The starting design is a 76-residue minibinder set against an HTH AsnC-type domain-containing protein. Every structure and binding effect described here comes from computation, not from experiment.

Target sequence: MPTLDNTDRKIVRALRRDGRITNVALAAEVGLSASACLRRVQMLEEGGTIRGYTAIIAGPEGRDGHVVIVRISLERQTEDVLRRFEAEVLKHPEIRECYLMTGEEDYLLRLEAAGAGDYERIHKEVLSRLPGVQRINSSFAIRSVL

Starting binder sequence: SEVYVLEQPNGVKILVSENAVDDEEARELYAQQLAYVRKIQASDDEAEKRRYFAKLRALMREYKPLLRELARRRNQ

Here is the predicted structure of the unmutated complex.
């Protein structure tokens, strides 16, 4: 990826805060003309610095889900076992993030569940299908501080 | 201590962090992991990145028994 200059860094920072900021407001914030700002944003998109835009969507009835952190140890750590596990993880959108870890556990998963009943469903239908699992350890976030 | 998060093309991430500094073998392992991390971060070539991701994954697997042993000792 190309090295960002100071103006490009300001553009990225503003877009991280508000992806729907108008071009005029963005240009004013970073000290460019509207046309120069538009061109800079287009270059960042074409160059791959801006990979896309998305919406942050509320859960059912306007509620956010509960975060569940799942730590997983596998029976074996051969590449074929890791790949089988990862392939199954990737089938399930309830698993929002998956990290291969250097610590005692092999993977950390971040899930979002609408409540205890929803987590019970996810455990039964998603986590139980993950191949090669020796141990699963779940921790529930009481609330998000940020 | 430093933490690196690398995203593979399929979306599965790799988290690399410095181990306990009181073990020479663990320090050497981290240095080697970091060398691969730097190669991946510097590359614009997808095939090259895939090769170094494979090397990083293999290294992490090879040394998992050491890391688990060290973690057990810390919990005693």
């Amino acid at each position: 990826m190309p090295t960002l200059d100071n103006t490009d860094r300001k553009i990225v920072r503003a877009l991280r805060r508000d992806g729907r900021i108008t071009n005029v407001a963005l240009a004013a914030e970073v000290g460019l003309s509207a046309s120069a700002c538009l061109r800079r944003v287009q270059m960042l998109e074409e160059g791959g610095t801006i990979r896309g835009y998305t919406a942050i969507i509320a859960g059912p009835e306007g509620r956010d889900g509960h975060v569940v952190i799942v730590r997983i140890s596998l029976e074996r750590q051969t590449e074929d076992v890791l790949r089988r596990f990862e392939a199954e993880v990737l089938k399930h959108p309830e698993i929002r993030e998956c990290y291969l870890m250097t610590g005692e556990e092999d993977y950390l998963l971040r899930l979002e569940a609408a409540g205890a009943g929803d987590y019970e469903r996810i455990h039964k239908e998603v986590l139980s299908r993950l191949p090669g699992v020796q141990r699963i350890n779940s921790s529930f976030a009481i609330r998000s501080v940020l | 201590s430093e933490v690196y998060v690398l995203e593979q093309p399929n979306g599965v991430k790799i988290l690399v962090s410095e181990n306990a500094v009181d073990d020479e073998e663990a320090r050497e392992l981290y240095a080697q992991q970091l060398a691969y991390v730097r190669k991946i971060q510097a590359s614009d070539d997808e095939a090259e990145k895939r090769r170094y991701f494979a090397k990083l994954r293999a290294l992490m697997r090879e040394y998992k028994p050491l890391l688990r042993e060290l973690a057990r000792r810390r919990n005693q």

The binder's second strand pairs with the target's strand at C98 and L100, while its first strand touches target Y99 and R51. Its second helix reaches target E79, E86 and the loop leading to D106. Each round makes replacements in the binder and is compared with the reference, the best design so far.

Problem 1. Binder K13 forms a salt bridge with target E97, and D44 grazes target M1. Binder K64 pairs with target D106 and hydrogen-bonds to the backbone of M101, G103 and E105. What does K13→Q + D44→S + K64→R do?

Solution. Predicted binding is far weaker, and no reliable pose emerges. Glutamine cannot form a salt bridge, and arginine's broad tip may fit poorly among the backbone oxygens around lysine, but the effects cannot be separated.

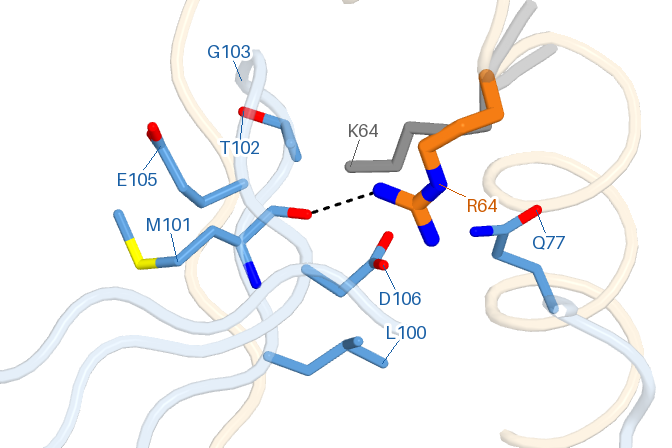
K64→R near target M101, G103, E105 and D106, with the old side chain gray, the new one orange and target residues blue. Dashes in these pictures mark polar contacts in a single prediction; the text counts only contacts that most of the models share.

Problem 2. Binder V12 packs against target E86, L90 and C98, while K64 and R68 both pair with target D106. How does V12→Y + K64→Y + R68→Q fare?

Solution. It is predicted to destabilize the complex greatly, leaving the binder's placement uncertain. Both positive partners of target D106 disappear, and tyrosine may crowd the space valine fills.

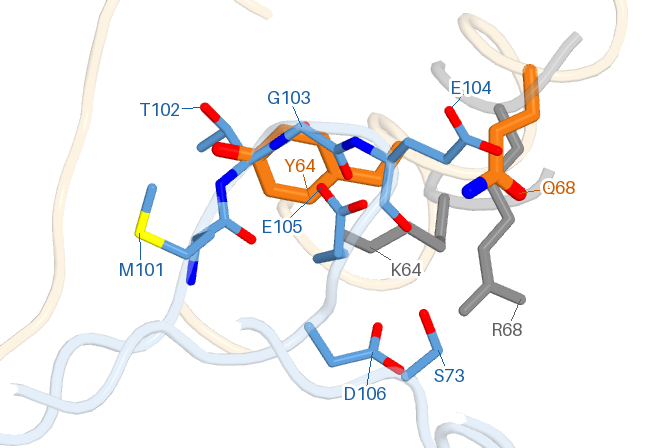
K64→Y + R68→Q, overlaid on the reference pose, near target E104, E105 and D106.

Problem 3. Near V12 and its contact with target L90, binder I14 rests on target L100. Binder A71 touches target E104. What follows from V12→R + I14→W + A71→K?

Solution. The modelled interaction gets much weaker, with no dependable pose. Lysine might suit a glutamate neighbor, but two much larger side chains on the pairing strand could hinder its approach.

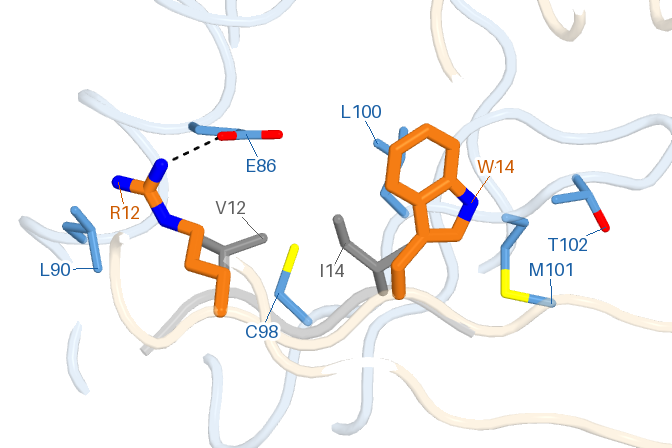
V12→R + I14→W beside target E86, L90, C98 and L100.

Problem 4. Binder I14 packs against target L100, and R68 bonds to target D106 and the E104 backbone. What is the effect of I14→M + R68→I?

Solution. The pair is predicted to diminish binding sharply. Methionine only brushes target L100, and isoleucine at 68 finds no lasting partner. Binder N10 gains a hydrogen bond to target E86, but the salt bridges from binder K13 to target E97 and binder R57 to target E86 vanish. Looser packing and lost charge pairing probably both contribute.

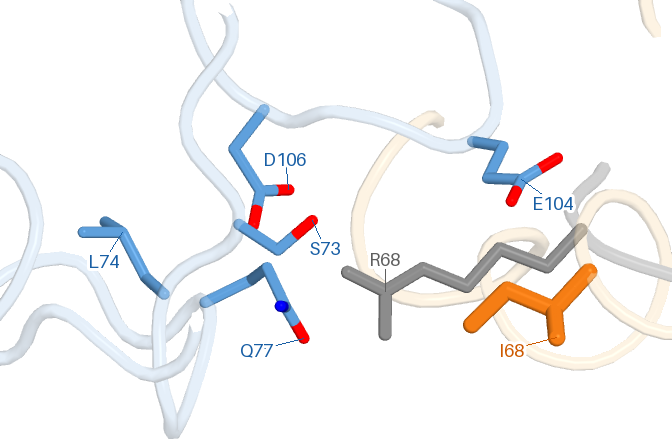
R68→I near target Q77, E104 and D106.

Problem 5. Binder V5, on the first strand, lies against target Y99. What happens with V5→Y alone?

Solution. Predicted binding is much weaker, and the binder has no well-defined position. Two aromatic rings can pack well together, but this site seems unable to accommodate a second one.

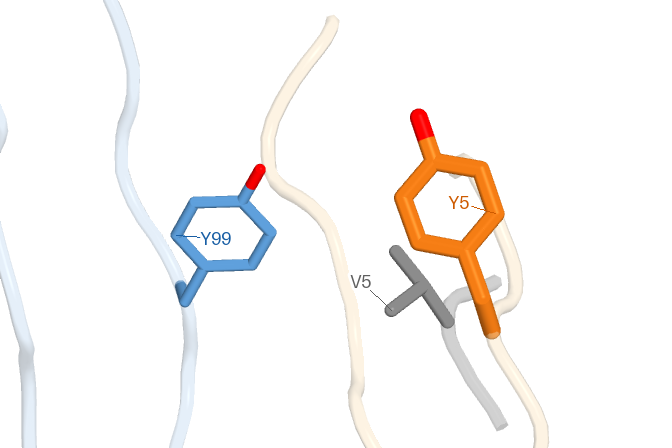
V5→Y beside target Y99.

Problem 6. Binder V12 sits against target L90 and C98. Binder L15 covers target Y99 and M101 and makes a backbone hydrogen bond with L100. What comes of V12→F + L15→N?

Solution. This is predicted to weaken binding severely, and no trustworthy pose remains. Phenylalanine may be too bulky at 12, as tyrosine and arginine may be, while asparagine tends to favor strands less than leucine does.

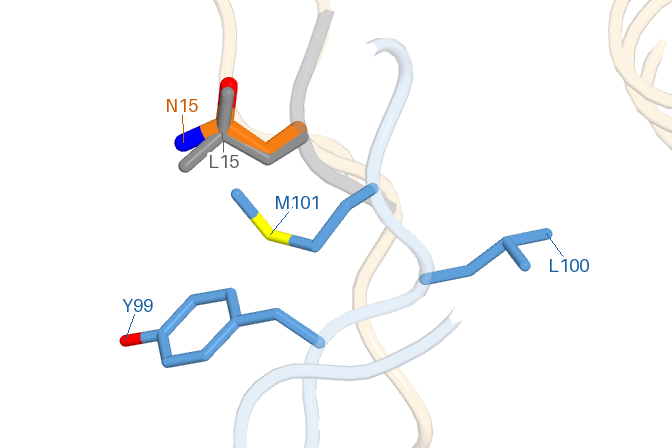
L15→N beside target Y99, L100 and M101.

Problem 7. Binder R61 lies along target Q77, T78, E79 and L82, forming a salt bridge with E79. How does R61→Y compare?

Solution. This single replacement is predicted to destabilize the complex greatly, with no convincing pose. Tyrosine offers packing surface but lacks arginine's flexible reach and its charge, which probably matter beside target E79.

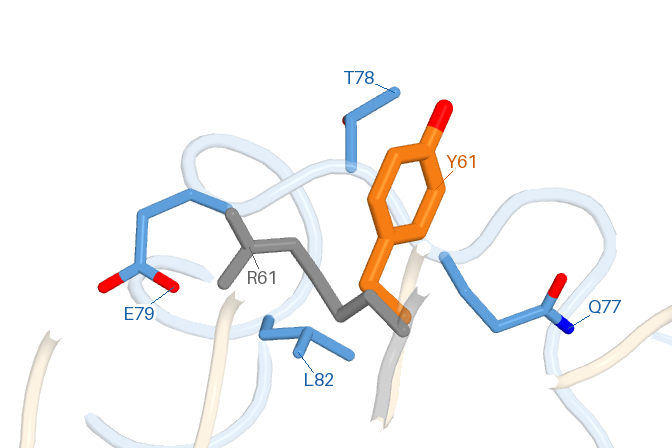
R61→Y near target Q77, T78, E79 and L82.

Problem 8. Binder L15 packs against target Y99 and M101, S17 skims target T102, and M60 covers target L100, M101 and T102. What does L15→E + S17→R + M60→Q do?

Solution. Predicted binding is stronger, and all three replacements enter the reference. Binder E15 keeps the backbone bond to target L100 and the contact with M101, adding hydrogen bonds to the side chain and backbone of T102. Binder R17 and Q60 touch the target only lightly, while binder R72 gains a salt bridge to target E104. Satisfying the polar groups of T102 is a plausible cause, although no replacement is tested alone.

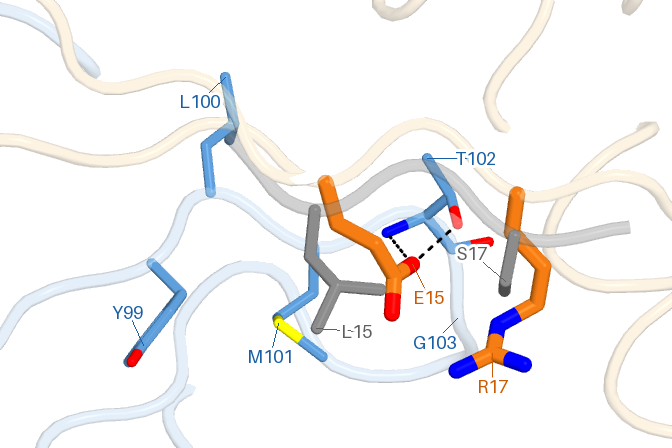
L15→E + S17→R near target L100, M101 and T102.

Problem 9. Binder R17 grazes target T102, Q60 grazes target L100 and T102, and R50 has no regular target contact. What is the result of R17→S + R50→A + Q60→M?

Solution. The modelled interaction gets weaker, so the reference stands. Binder S17 hydrogen-bonds to target T102, M60 recovers its packing, and A50 stays out of contact. Meanwhile binder L67, A71 and R72 lose packing against the target's T102–E104 loop. The contacts give no clear explanation, but the result cautions against crediting binder E15 alone for the previous round.

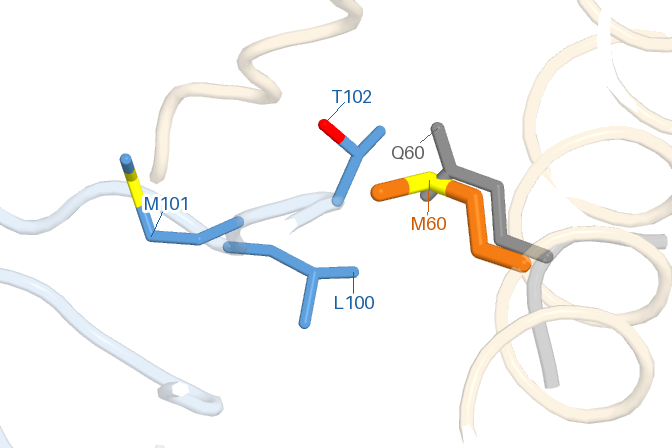
Q60→M beside target L100, M101 and T102.

Problem 10. Binder E15 hydrogen-bonds to target T102, which R17 lightly touches. Binder R57 forms salt bridges with target E79 and E86. What follows from E15→T + R17→N + R57→P?

Solution. The set is predicted to diminish binding drastically, and the pose becomes unreliable. Proline removes the charge behind both salt bridges and probably distorts the helix. Threonine may also be too short to reproduce glutamate's bonds.

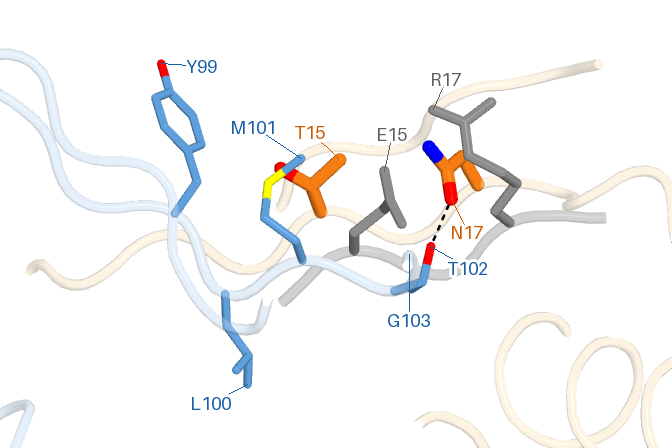
E15→T + R17→N near target L100, M101 and T102.

Problem 11. Binder R61 pairs with target E79, and R68 bonds to target D106 and the E104 backbone. How does R61→F + R68→K fare?

Solution. Predicted binding is far weaker, without a credible pose. Lysine preserves the charge at 68, so the ring at 61 is the likelier cause, given what tyrosine does there alone.

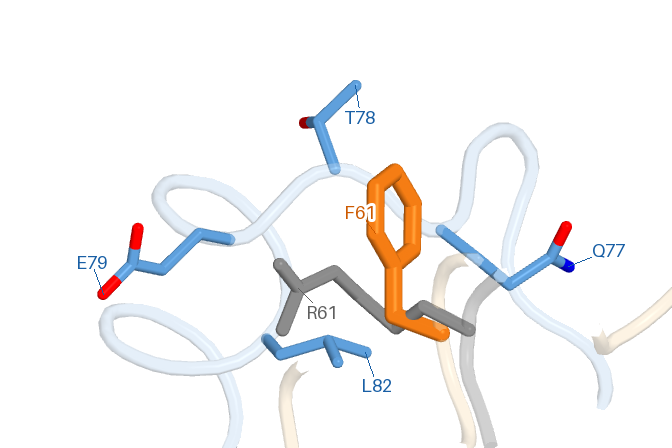
R61→F near target Q77, T78, E79 and L82.

Problem 12. Binder V5 still packs against target Y99. What is the effect of V5→I?

Solution. It is predicted to strengthen binding and is carried forward. Isoleucine keeps the same partner, and its extra carbon probably fills the space against the ring better without tyrosine's bulk. Binder R57 also no longer sits close to the like-charged target R83.

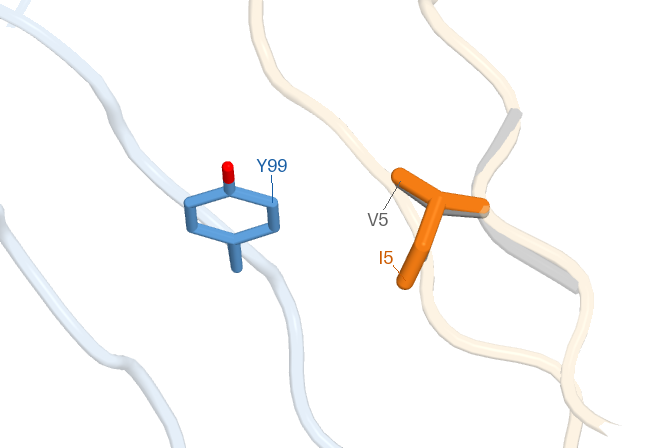
V5→I beside target Y99.

Problem 13. Neither binder Q33, in the first helix, nor P65, in the second, has a lasting target contact. What comes of Q33→L + P65→V?

Solution. The pair is predicted to boost binding, and both join the reference. Neither new residue engages the target. Binder E15 adds backbone bonding to target T102, while R61 loses contact with target T78 and L82, K64 loses its bond to target G103, and R57 is again near target R83. Removing proline may steady the binding helix, but the contacts do not settle the cause.

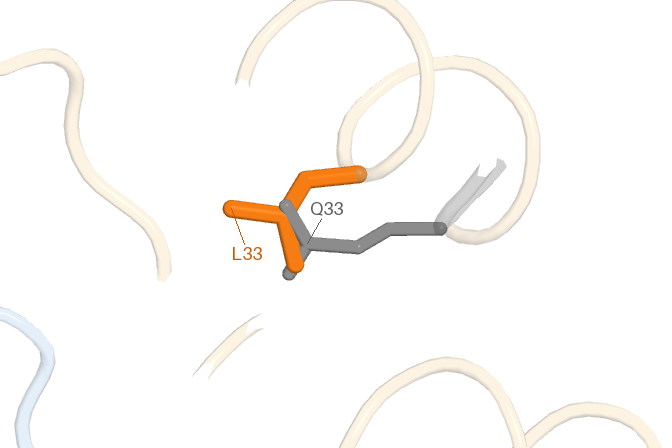
Q33→L, with no target residue close enough to be drawn.

Problem 14. Binder K13 pairs with target E97 and packs against Y99, while binder R61 pairs with target E79. What does K13→S + R61→K do?

Solution. The modelled interaction gets far weaker, and no clear pose is found. Serine has neither the charge for target E97 nor the length to lie along Y99. Lysine at 61 stays positive but may not reproduce arginine's geometry.

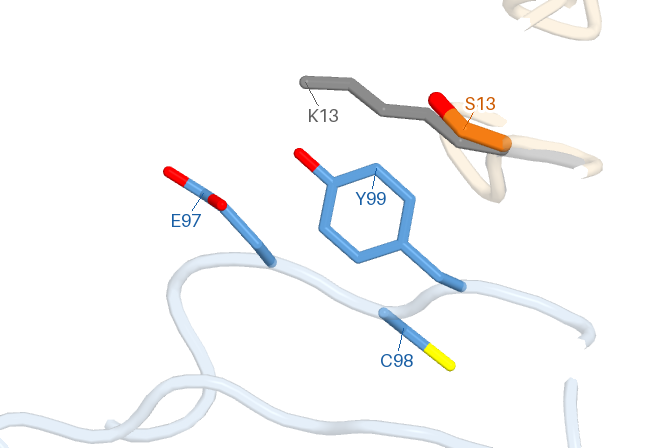
K13→S beside target E97, C98 and Y99.

Problem 15. Binder E7 now only brushes target R51. Binder K64 bonds to target D106 and the backbone of M101 and E105. What happens with E7→P + K64→P?

Solution. This is predicted to destabilize the complex severely, leaving its arrangement in doubt. Proline lacks a backbone hydrogen-bond donor, so it could disturb both strand and helix, and it cannot replace lysine's bonds.

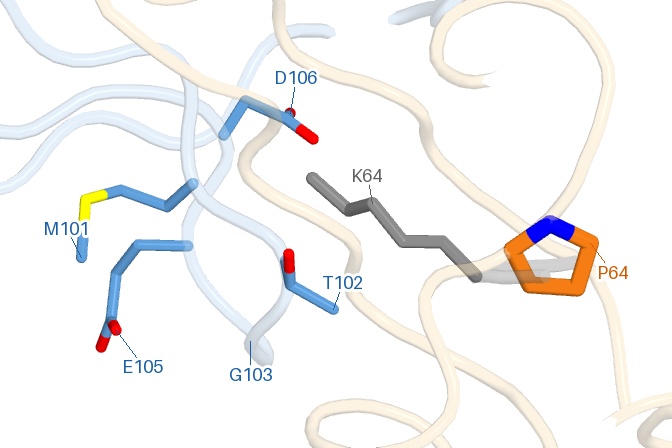
K64→P, overlaid on the reference pose, near target M101, E105 and D106.

Problem 16. Binder I5 rests on target Y99, and R61 contacts target Q77 and E79. How does I5→P + R61→Q compare?

Solution. Predicted binding is much weaker, with no secure placement. Proline probably disrupts the first strand, and neutral glutamine gives up the salt bridge to target E79. Either could be enough.

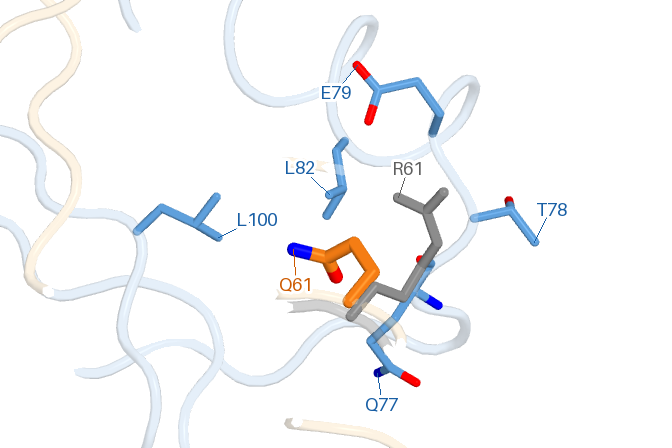
R61→Q near target Q77, T78, E79 and L82.

Problem 17. Binder I14 packs against target L100, E15 hydrogen-bonds to target T102, and R57 pairs with target E79 and E86. What follows from I14→M + E15→M + R57→L?

Solution. The trio is predicted to weaken binding greatly. Binder M15 keeps backbone pairing and packs against target Y99 and M101, but loses glutamate's side-chain bonds. Binder M14 and L57 only skim target L100, and the salt bridges from binder 57 and K13 are gone. Nonpolar contact apparently cannot repay these losses.

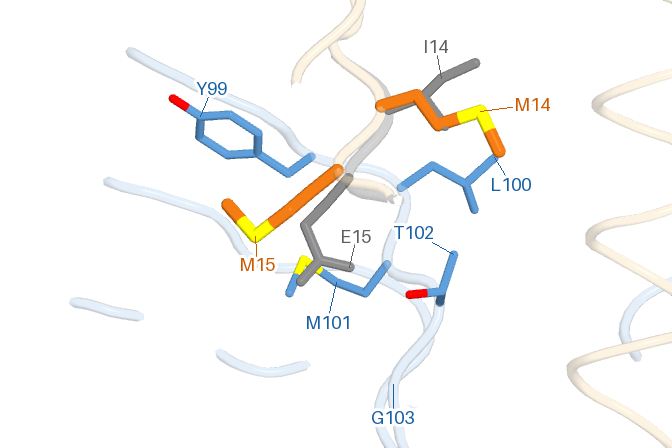
E15→M + I14→M beside target Y99, L100, M101 and T102.

Problem 18. Binder I5 touches target Y99, and Y63 packs against target T102. Binder K64 bonds to target D106 and the backbone of M101 and E105. What is the result of I5→A + Y63→R + K64→R?

Solution. The modelled interaction gets much weaker. Binder A5 hardly reaches target Y99, and R63 has no stable contact. Binder R64 keeps its bonds to target M101 and D106 but not E105, while binder E15 and Q60 lose bonds to target T102. Thinner packing and a loosened hold on the loop are the likely causes.

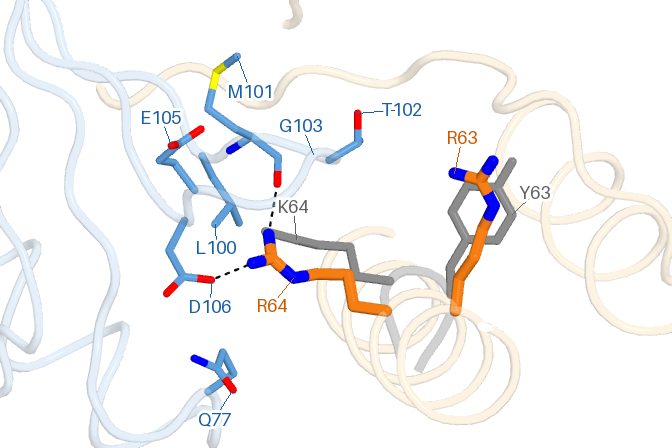
K64→R + Y63→R near target M101, T102, E105 and D106.

The best design overall is the reference from round 13, carrying V5→I + L15→E + S17→R + Q33→L + M60→Q + P65→V. Its predicted binding is far stronger than the starting design's, and its interface is modelled with confidence.

Final binder sequence: SEVYILEQPNGVKIEVRENAVDDEEARELYAQLLAYVRKIQASDDEAEKRRYFAKLRALQREYKVLLRELARRRNQ

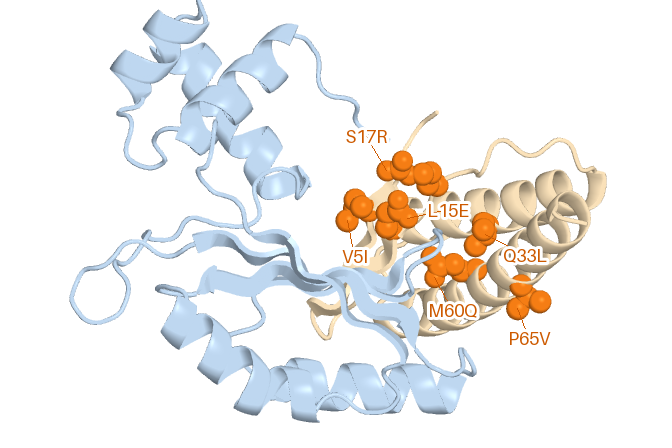
The final complex, with the target pale blue, the binder pale orange and side chains that differ from the start shown as orange spheres.

The predictions favor a binder whose residues 13 and 15 pair by their backbones with target C98, L100 and T102, flanked by medium-sized nonpolar side chains. Isoleucine at binder 5 suits target Y99, valine at 12 fits by target L90 and C98, and isoleucine at 14 covers target L100. At target T102, the favored design places hydrogen-bonding E15 and Q60, with Y63 packing alongside.

The predictions also favor positive charges facing the target's acids: binder K13 for target E97, R57 for E79 and E86, R61 for E79, and K64 for D106 and the nearby backbone. They argue against aromatic rings at binder 5 and 61, the clearest warnings because tyrosine is tested alone at each. With less certainty, since the replacements come in groups, they discourage bulk at 12, methionine at 14, loss or exchange of those positive side chains, and proline in the strands or the binding helix.